# Reshaping a nanobody's interface with TrbA

The target is the conjugal transfer protein TrbA from Pasteurellaceae, or possibly one domain of it, and the binder is a 120-residue nanobody.

Target sequence: MPYQELIACNVYAIMQSKNISQNALASKMGVSKSTLSLFMNCKTSPRLEFLSKLAFALDTPLSNLFLPQNLDKQAKYYYINLLANKDTTPETNKTTVIIDLTPEQIRKLQTII

Starting nanobody: QVQLQESGGGLVQAGGSLRLSCAASGSTLTPILMDWDRQAPGKQRELVATILEGGIAFYADSVKGRFTISRDNAKNTVYLQMNSLKPEDTAVYYCNAVYLDRRRIPLEYWGQGTQVTVSS

The predicted pose of the binder on its target:
């Protein structure tokens, strides 16, 4: 279950319903605009304390970040886009390798990827 | 090719119940979400309920407490249990599924729709 994308989608829906900009939300939380933007794009692993600050700044219970909000089509496509653009764990340790593979080995790799 | 087949529509008296089913075929992938939408005559199509891959469900305010969306991943089927039906629930109900292919491109599919008619 992609919980971080769900939480970001719920935050997006709450911000739209309350007409709160990302800049205003970052200011209320006492965090930088880039910190909030990284969270909204699911590029960070937020601690519970961050989520508590977020809920408080949105004037909403913390539980609402995890529970279904009234999800409209705009929030639905926000969620879809987060999943589509999710880095499949780039391994912060990505390494380029150059190796010779047989055609059989290539076919086996294609069935895994 | 993904195919969505709705069933379970029909005529029912107000206060009655119906259960819609939508079976997906043609892919080994699990959709990231599935929806039920509806369209009444002369109105725009509206989102009724959404269920995510993990089973978390969202509802339109007009159906909360009366409708329940669920999914059976083993059967690639989504259900809409509609209780306490009202004449304003009369519409064609459409199933929708969104998939990510292996390049993570979103692919959206719709069923042909099933008629639900609620008489007073």
């Amino acid at each position: 279950m992609p919980y971080q994308e769900l939480i970001a989608c719920n935050v997006y829906a709450i911000m739209q319903s309350k007409n709160i900009s990302q800049n205003a939300l970052a200011s209320k939380m006492g965090v930088s605009k880039s910190t909030l933007s990284l969270f909204m794009n699911c590029k960070t692993s937020p601690r519970l304390e961050f989520l508590s600050k977020l809920a408080f700044a949105l004037d909403t219970p913390l539980s609402n970040l995890f529970l279904p909000q009234n999800l409209d089509k705009q929030a639905k496509y926000y969620y879809i886009n987060l999943l589509a653009n999710k880095d499949t764990t780039p391994e912060t340790n990505k390494t380029t390798v150059i190796i010779d593979l047989t055609p059989e080995q290539i076919r086996k790799l294609q069935t895994i990827i | 090719q993904v195919q969505l087949q709705e069933s379970g529509g029909g005529l029912v008296q107000a206060g009655g119940s119906l259960r819609l089913s939508c079976a997906a075929s043609g892919s080994t992938l699990t959709p990231i979400l599935m929806d039920w939408d509806r369209q009444a005559p002369g109105k725009q199509r509206e989102l009724v309920a959404t269920i995510l891959e993990g089973g978390i469900a969202f509802y339109a305010d007009s159906v909360k407490g009366r409708f329940t969306i669920s999914r059976d991943n083993a059967k690639n089927t989504v259900y809409l249990q509609m209780n306490s039906l009202k004449p304003e629930d009369t519409a064609v109900y459409y199933c929708n599924a969104v998939y990510l292919d292996r390049r993570r491109i979103p692919l959206e599919y719709w069923g042909q729709g099933t008629q639900v008619t609620v008489s007073s």

The site spans a helical stretch of TrbA from K73 to A84, the preceding loop from P68 to L71, and the N-terminus. Numbering runs sequentially along each chain, without an antibody numbering scheme. The complexes here are computer models, so every structure and binding outcome is a prediction rather than a measurement.

Each step makes substitutions in the nanobody and compares the result with the parent sequence, the best design so far.

## Step 1: positions 50 and 98

The substitutions are T to Y at position 50 in CDR2 and V to Y at position 98 in CDR3. T50 has no steady contact, while V98 rests against target I80.

Predicted binding is improved, and this variant becomes the parent sequence. The pose shifts, with Y50 meeting target P68 and L71 and hydrogen bonding to the Q69 backbone. Y98 spreads across target K76, Y77 and I80. The larger rings probably cover surface that the short side chains could not reach.

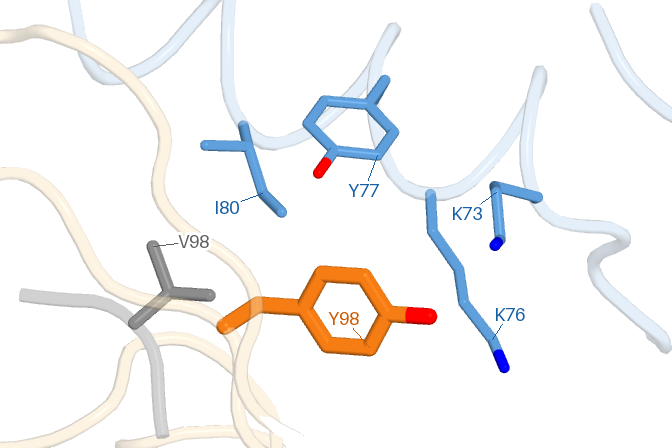
V to Y at position 98 beside target K73, K76, Y77 and I80, with the old side chain gray, the new one orange and target residues blue. Throughout, dashed lines are the polar contacts of just the one model drawn; the discussion ignores those that don't recur across predictions.

## Step 2: positions 54 and 58

CDR2 takes G to M at position 54 and F to E at position 58. G54 grazes target M1, and F58 lies along target P68, Q69 and N70.

Predicted binding is sharply reduced, and no reliable pose emerges. Replacing a ring with a charge may cost packing against the loop, though losing glycine's flexibility could also matter.

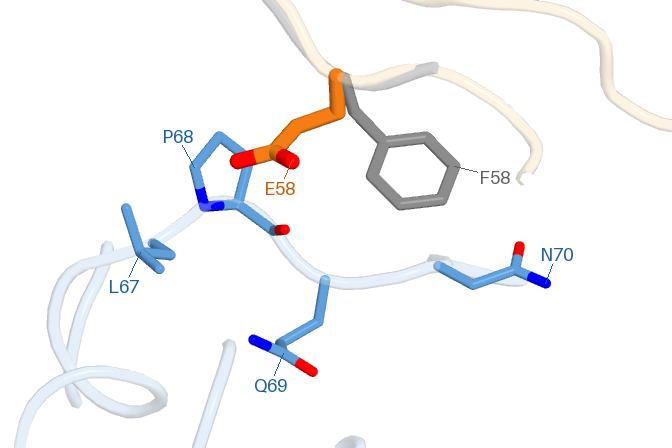
F to E at position 58, overlaid on the parent pose near target P68, Q69 and N70.

## Step 3: positions 33, 58 and 104

This step combines L to Q at position 33, F to S at position 58 and R to S at position 104. In CDR1, L33 touches target K76. F58 covers the target loop, and R104 in CDR3 hydrogen bonds to the backbone of target L83 and A84.

The result is greatly reduced predicted binding, without a dependable pose. Serine is probably too short to replace either the ring's packing or arginine's reach.

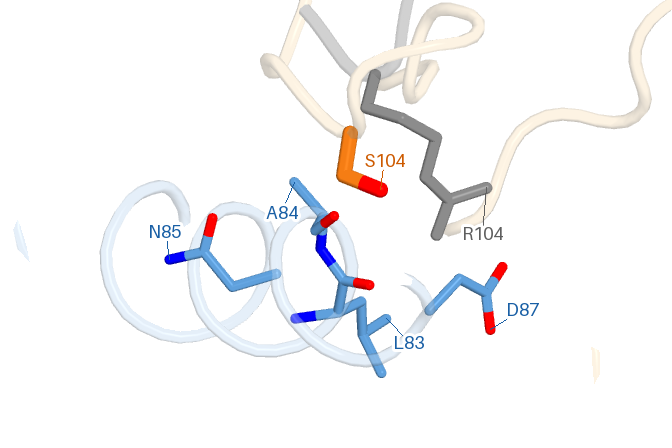
R to S at position 104, overlaid on the parent pose near target L83, A84 and N85.

## Step 4: positions 50, 52 and 107

Here the changes are Y to W at position 50, L to Q at position 52 and L to F at position 107. Y50 bonds to the target loop, L52 contacts target M1, L6 and Y79, and L107 only brushes target Y77.

Predicted binding is much reduced. W50 reaches target C9, L71, K76 and Y79 but lacks the bond to Q69. Q52 keeps only target Y79, and F107 finds no steady partner. Binder F58 also loses target Q69 and N70, suggesting a looser hold on the loop.

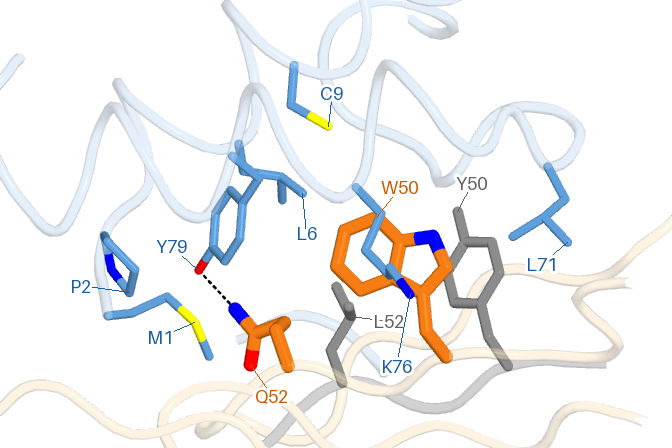
Y to W at position 50 and L to Q at position 52, with target M1, L6, C9, L71, K76 and Y79.

## Step 5: positions 56 and 106

The next pair is I to V at position 56 and P to F at position 106. I56 touches target M1, Y3 and P68, while P106 sits on target Y77 and I80.

This pair leaves predicted binding strongly reduced. V56 loses target Y3, F106 adds target I98, and binder L100 slips off target I80. Proline's rigidity may help hold CDR3 in shape.

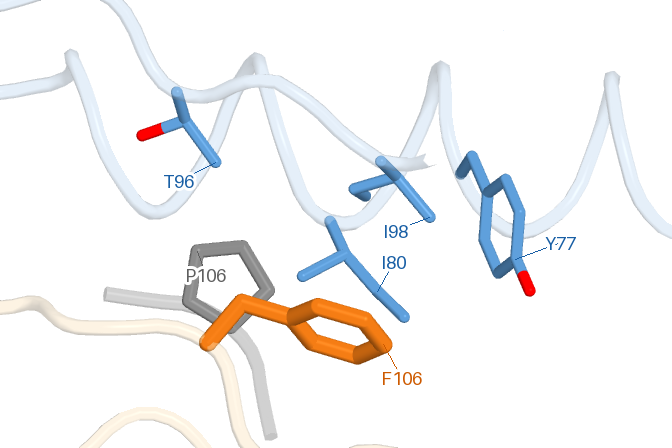
P to F at position 106 near target Y77, I80 and I98, with the parent overlaid on the new pose.

## Step 6: positions 98 and 99

CDR3 receives Y to Q at position 98 and Y to R at position 99. Y98 covers target K76, Y77 and I80, whereas Y99 scarcely reaches I80.

Predicted binding is reduced. Q98 retains only target I80, R99 has no lasting contact, and binder Y50 loses its backbone bond. A flexible amide probably covers the helix less well than a broad ring.

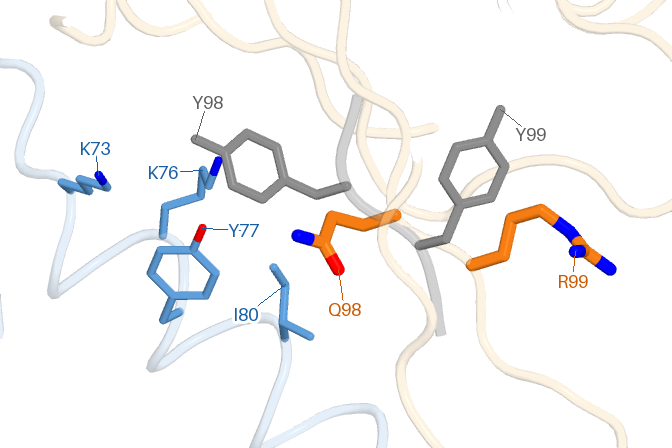
Y to Q at position 98 and Y to R at position 99, with target K73, K76, Y77 and I80.

## Step 7: positions 33 and 52

The substitutions are L to F at position 33 and L to I at position 52. L33 touches just target K76, and L52 meets target M1, L6 and Y79.

With these, predicted binding is improved, and both pass into the parent sequence. F33 contacts target L71, K76, Y79 and I80, while I52 keeps only Y79. The phenyl ring plausibly fills a nonpolar patch that includes the hydrocarbon stem of target K76, though its contribution is not tested alone.

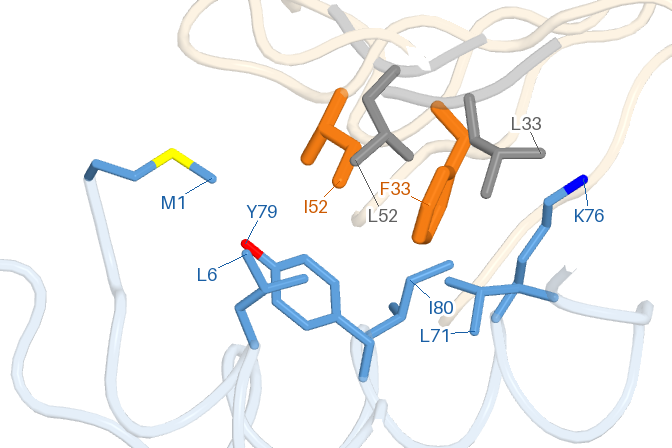
L to F at position 33 and L to I at position 52, with target M1, L6, L71, K76, Y79 and I80.

## Step 8: positions 32 and 100

This variant carries I to F at position 32 and L to R at position 100. I32 nestles against target Y79, I80 and L83, and L100 against target I80, L83 and A84.

The models give reduced predicted binding. F32 loses target Y79, and R100 loses target L83. This hydrophobic end of the helix may suit compact, branched side chains better than a ring or a charge.

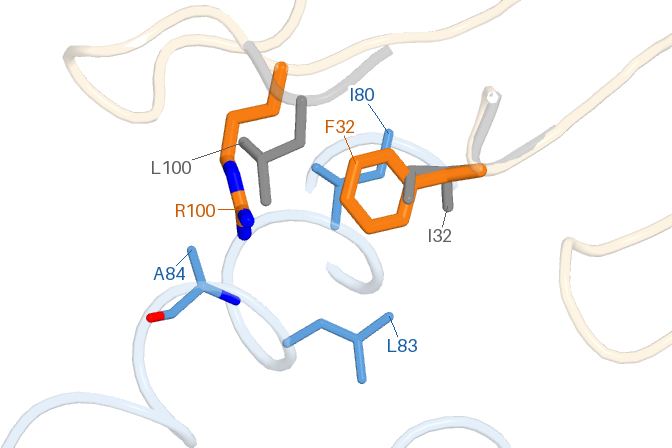
I to F at position 32 and L to R at position 100 near target I80, L83 and A84, with the parent overlaid on the new pose.

## Step 9: positions 98 and 106

Y to W at position 98 accompanies P to L at position 106. Both old residues contact target Y77 and I80, and Y98 also touches target K76.

Predicted binding is heavily reduced. W98 adds target K73 and L106 adds target I98, but three other binder residues lose contacts: Y50 with K76, L100 with L83, and E108 with Y77. The extra bulk may unsettle its neighbors.

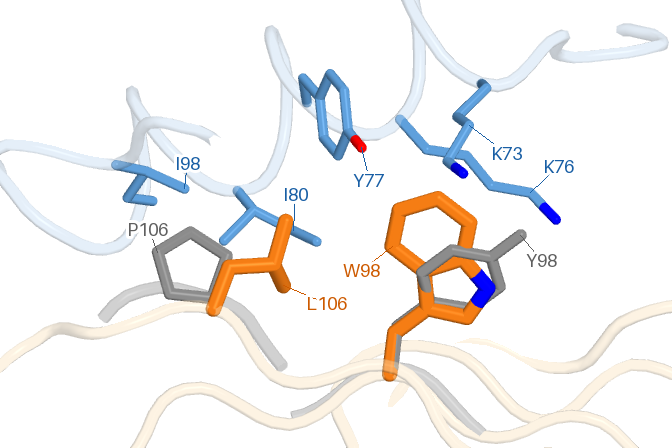
Y to W at position 98 and P to L at position 106 near target K76, Y77, I80 and I98, with the parent overlaid on the new pose.

## Step 10: positions 32 and 50

The changes are I to M at position 32 and Y to F at position 50. I32 lies on the target helix, while Y50 touches target P68, L71 and K76 and bonds to the Q69 backbone.

Predicted binding is severely reduced, with no trustworthy pose. Phenylalanine lacks tyrosine's hydrogen-bonding hydroxyl, a plausible cause, although the more flexible methionine may share the responsibility.

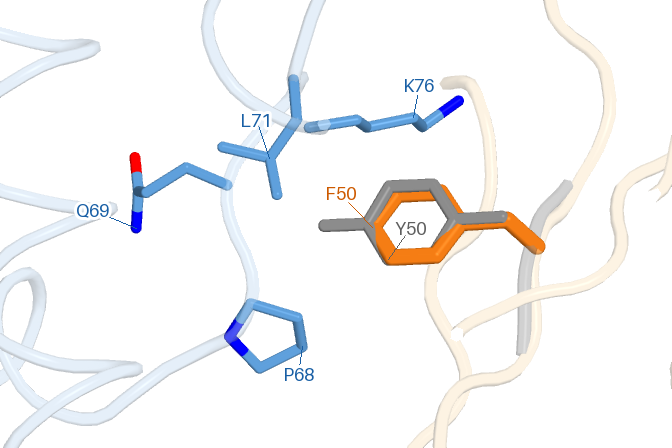
Y to F at position 50, overlaid on the parent pose near target P68, Q69, L71 and K76.

## Step 11: positions 35 and 108

This step makes D to E at position 35 and E to W at position 108. D35 forms a salt bridge with target K76. E108 forms one with target K73 and hydrogen bonds to target Y77.

Here predicted binding is reduced. E35 keeps its bridge, while W108 replaces polar bonds with packing on target K73 and Y77. Either the longer acid or the bulky indole may fit less comfortably.

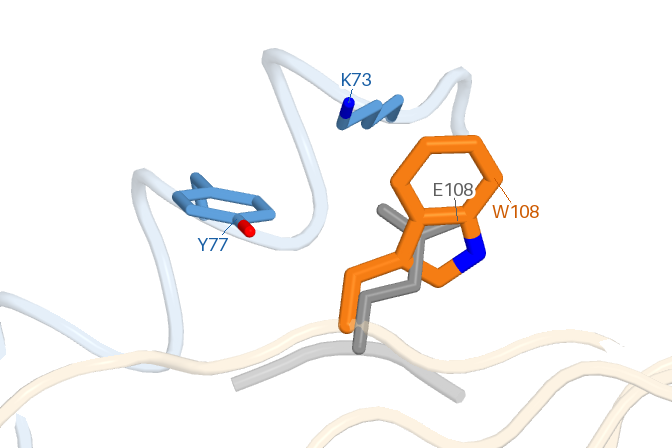
E to W at position 108, beside target K73 and Y77.

## Step 12: positions 33, 50 and 58

The substitutions are F to L at position 33, Y to T at position 50 and F to L at position 58. Together, the three old rings cover the target from P68 to L71, plus K76, Y79 and I80.

Predicted binding is drastically reduced, and the pose is uncertain. Shrinking all three probably removes too much packing surface at once.

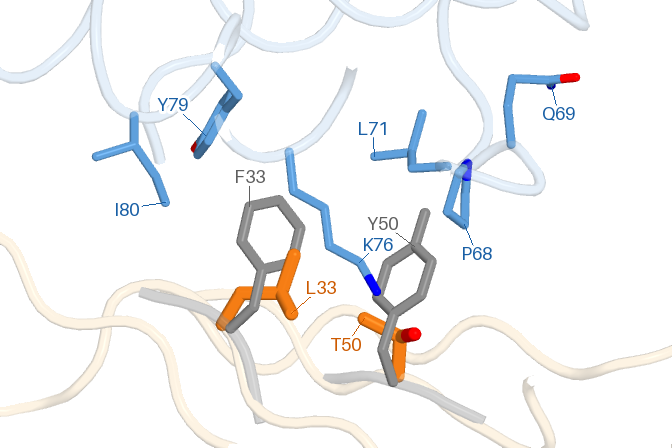
F to L at position 33 and Y to T at position 50, overlaid on the parent pose near target P68, L71, K76 and Y79.

## Step 13: positions 33 and 50

Next come F to R at position 33 and Y to R at position 50. Both old residues rest on target L71 and K76.

The outcome is far reduced predicted binding, with no convincing pose. Two positive charges likely suit neither the nonpolar target L71 nor the similarly charged K76.

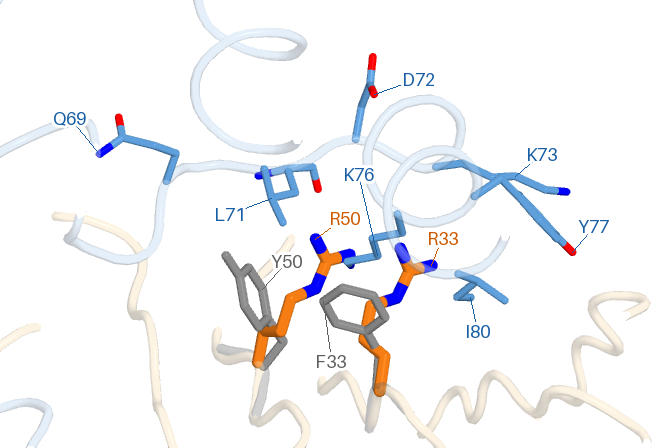
F to R at position 33 and Y to R at position 50, overlaid on the parent pose near target L71, K73 and K76.

## Step 14: positions 33, 58 and 98

This variant has F to W at position 33, F to V at position 58 and Y to F at position 98. F33 spans target L71 and the helix, F58 lines the loop, and Y98 covers target K76, Y77 and I80.

Predicted binding is greatly reduced. The pose moves, W33 loses target L71, and V58 keeps only target P68, while F98 preserves its predecessor's contacts. Thinner coverage of the loop may explain the drop.

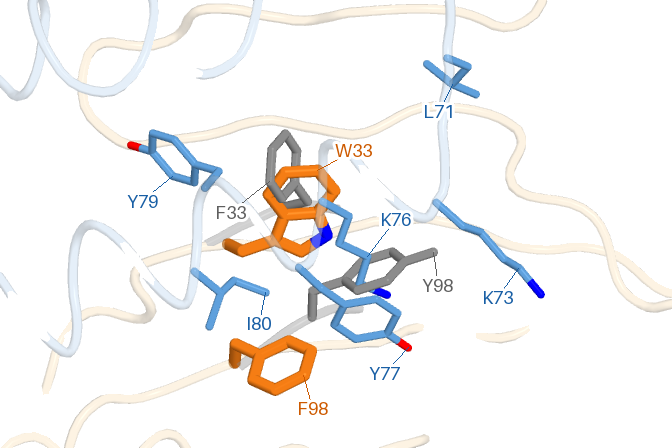
F to W at position 33 and Y to F at position 98, with target L71, K76, Y77, Y79 and I80.

## Step 15: positions 57, 58 and 108

The changes are A to P at position 57, F to W at position 58 and E to F at position 108. A57 skims target P68, F58 contacts target P68, Q69 and N70, and E108 bonds to target K73 and Y77.

Predicted binding is improved, so all three enter the parent sequence. P57 and W58 keep the same partners, and F108 rests on target K73 without the polar bonds. Binder I52 gains target M1, and binder Y98 gains K73. These contacts do not clearly explain the gain, though proline may stiffen CDR2 and tryptophan offers a broader face.

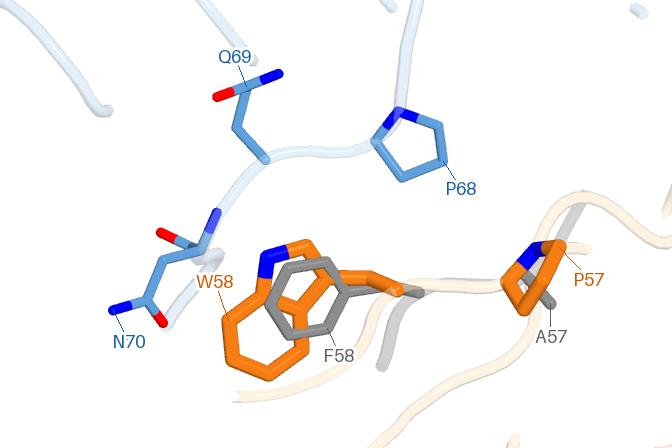
A to P at position 57 and F to W at position 58, beside target P68, Q69 and N70.

## Step 16: positions 32, 50 and 106

This step combines I to A at position 32, Y to T at position 50 and P to T at position 106. I32 touches target Y79, I80 and L83, Y50 bridges the target loop and K76, and P106 contacts target Y77 and I80.

Predicted binding is reduced. A32 keeps only target I80, and T50 hardly reaches target K76. T106 gains a hydrogen bond to target N81, which apparently cannot offset the losses.

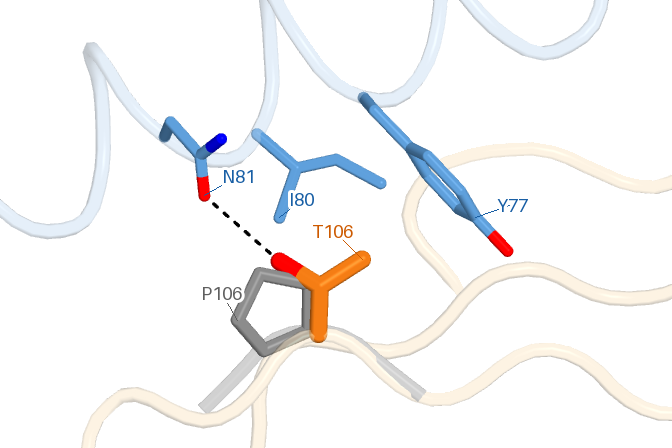
P to T at position 106 near target Y77, I80 and N81, with the parent overlaid on the new pose.

## The best design

The best design comes from step 15 and carries F33, Y50, I52, P57, W58, Y98 and F108. Its predicted binding is greatly improved over the start, and its interface is modeled with confidence.

Final nanobody: QVQLQESGGGLVQAGGSLRLSCAASGSTLTPIFMDWDRQAPGKQRELVAYIIEGGIPWYADSVKGRFTISRDNAKNTVYLQMNSLKPEDTAVYYCNAYYLDRRRIPLFYWGQGTQVTVSS

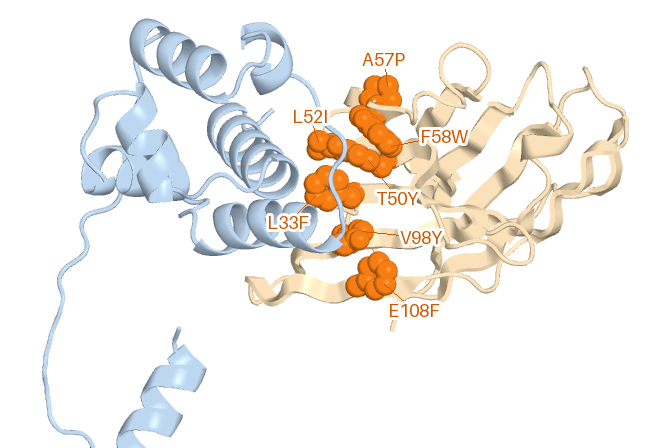
The whole final complex, with the target pale blue, the nanobody pale orange and side chains that differ from the start as orange spheres.

## What TrbA wants from a binder

The predictions favor aromatic coverage of the target's loop and helix: F at binder position 33 against L71 and Y79, Y at 50 bonding to the Q69 backbone, W or F at 58 along P68 to N70, and Y at 98 across K76, Y77 and I80.

Around that core, they favor keeping binder I32, L100 and P106 on the target's hydrophobic surface around I80, D35 paired with target K76, and R104 reaching the backbone of target L83 and A84. The salt bridge to target K73 appears dispensable.

They disfavor small or charged replacements for the rings, and arginine near target K76. Size alone is no guide, since every variant with tryptophan at binder position 33, 50 or 98 has reduced predicted binding. Because substitutions always come in groups, these preferences remain inferences about individual positions.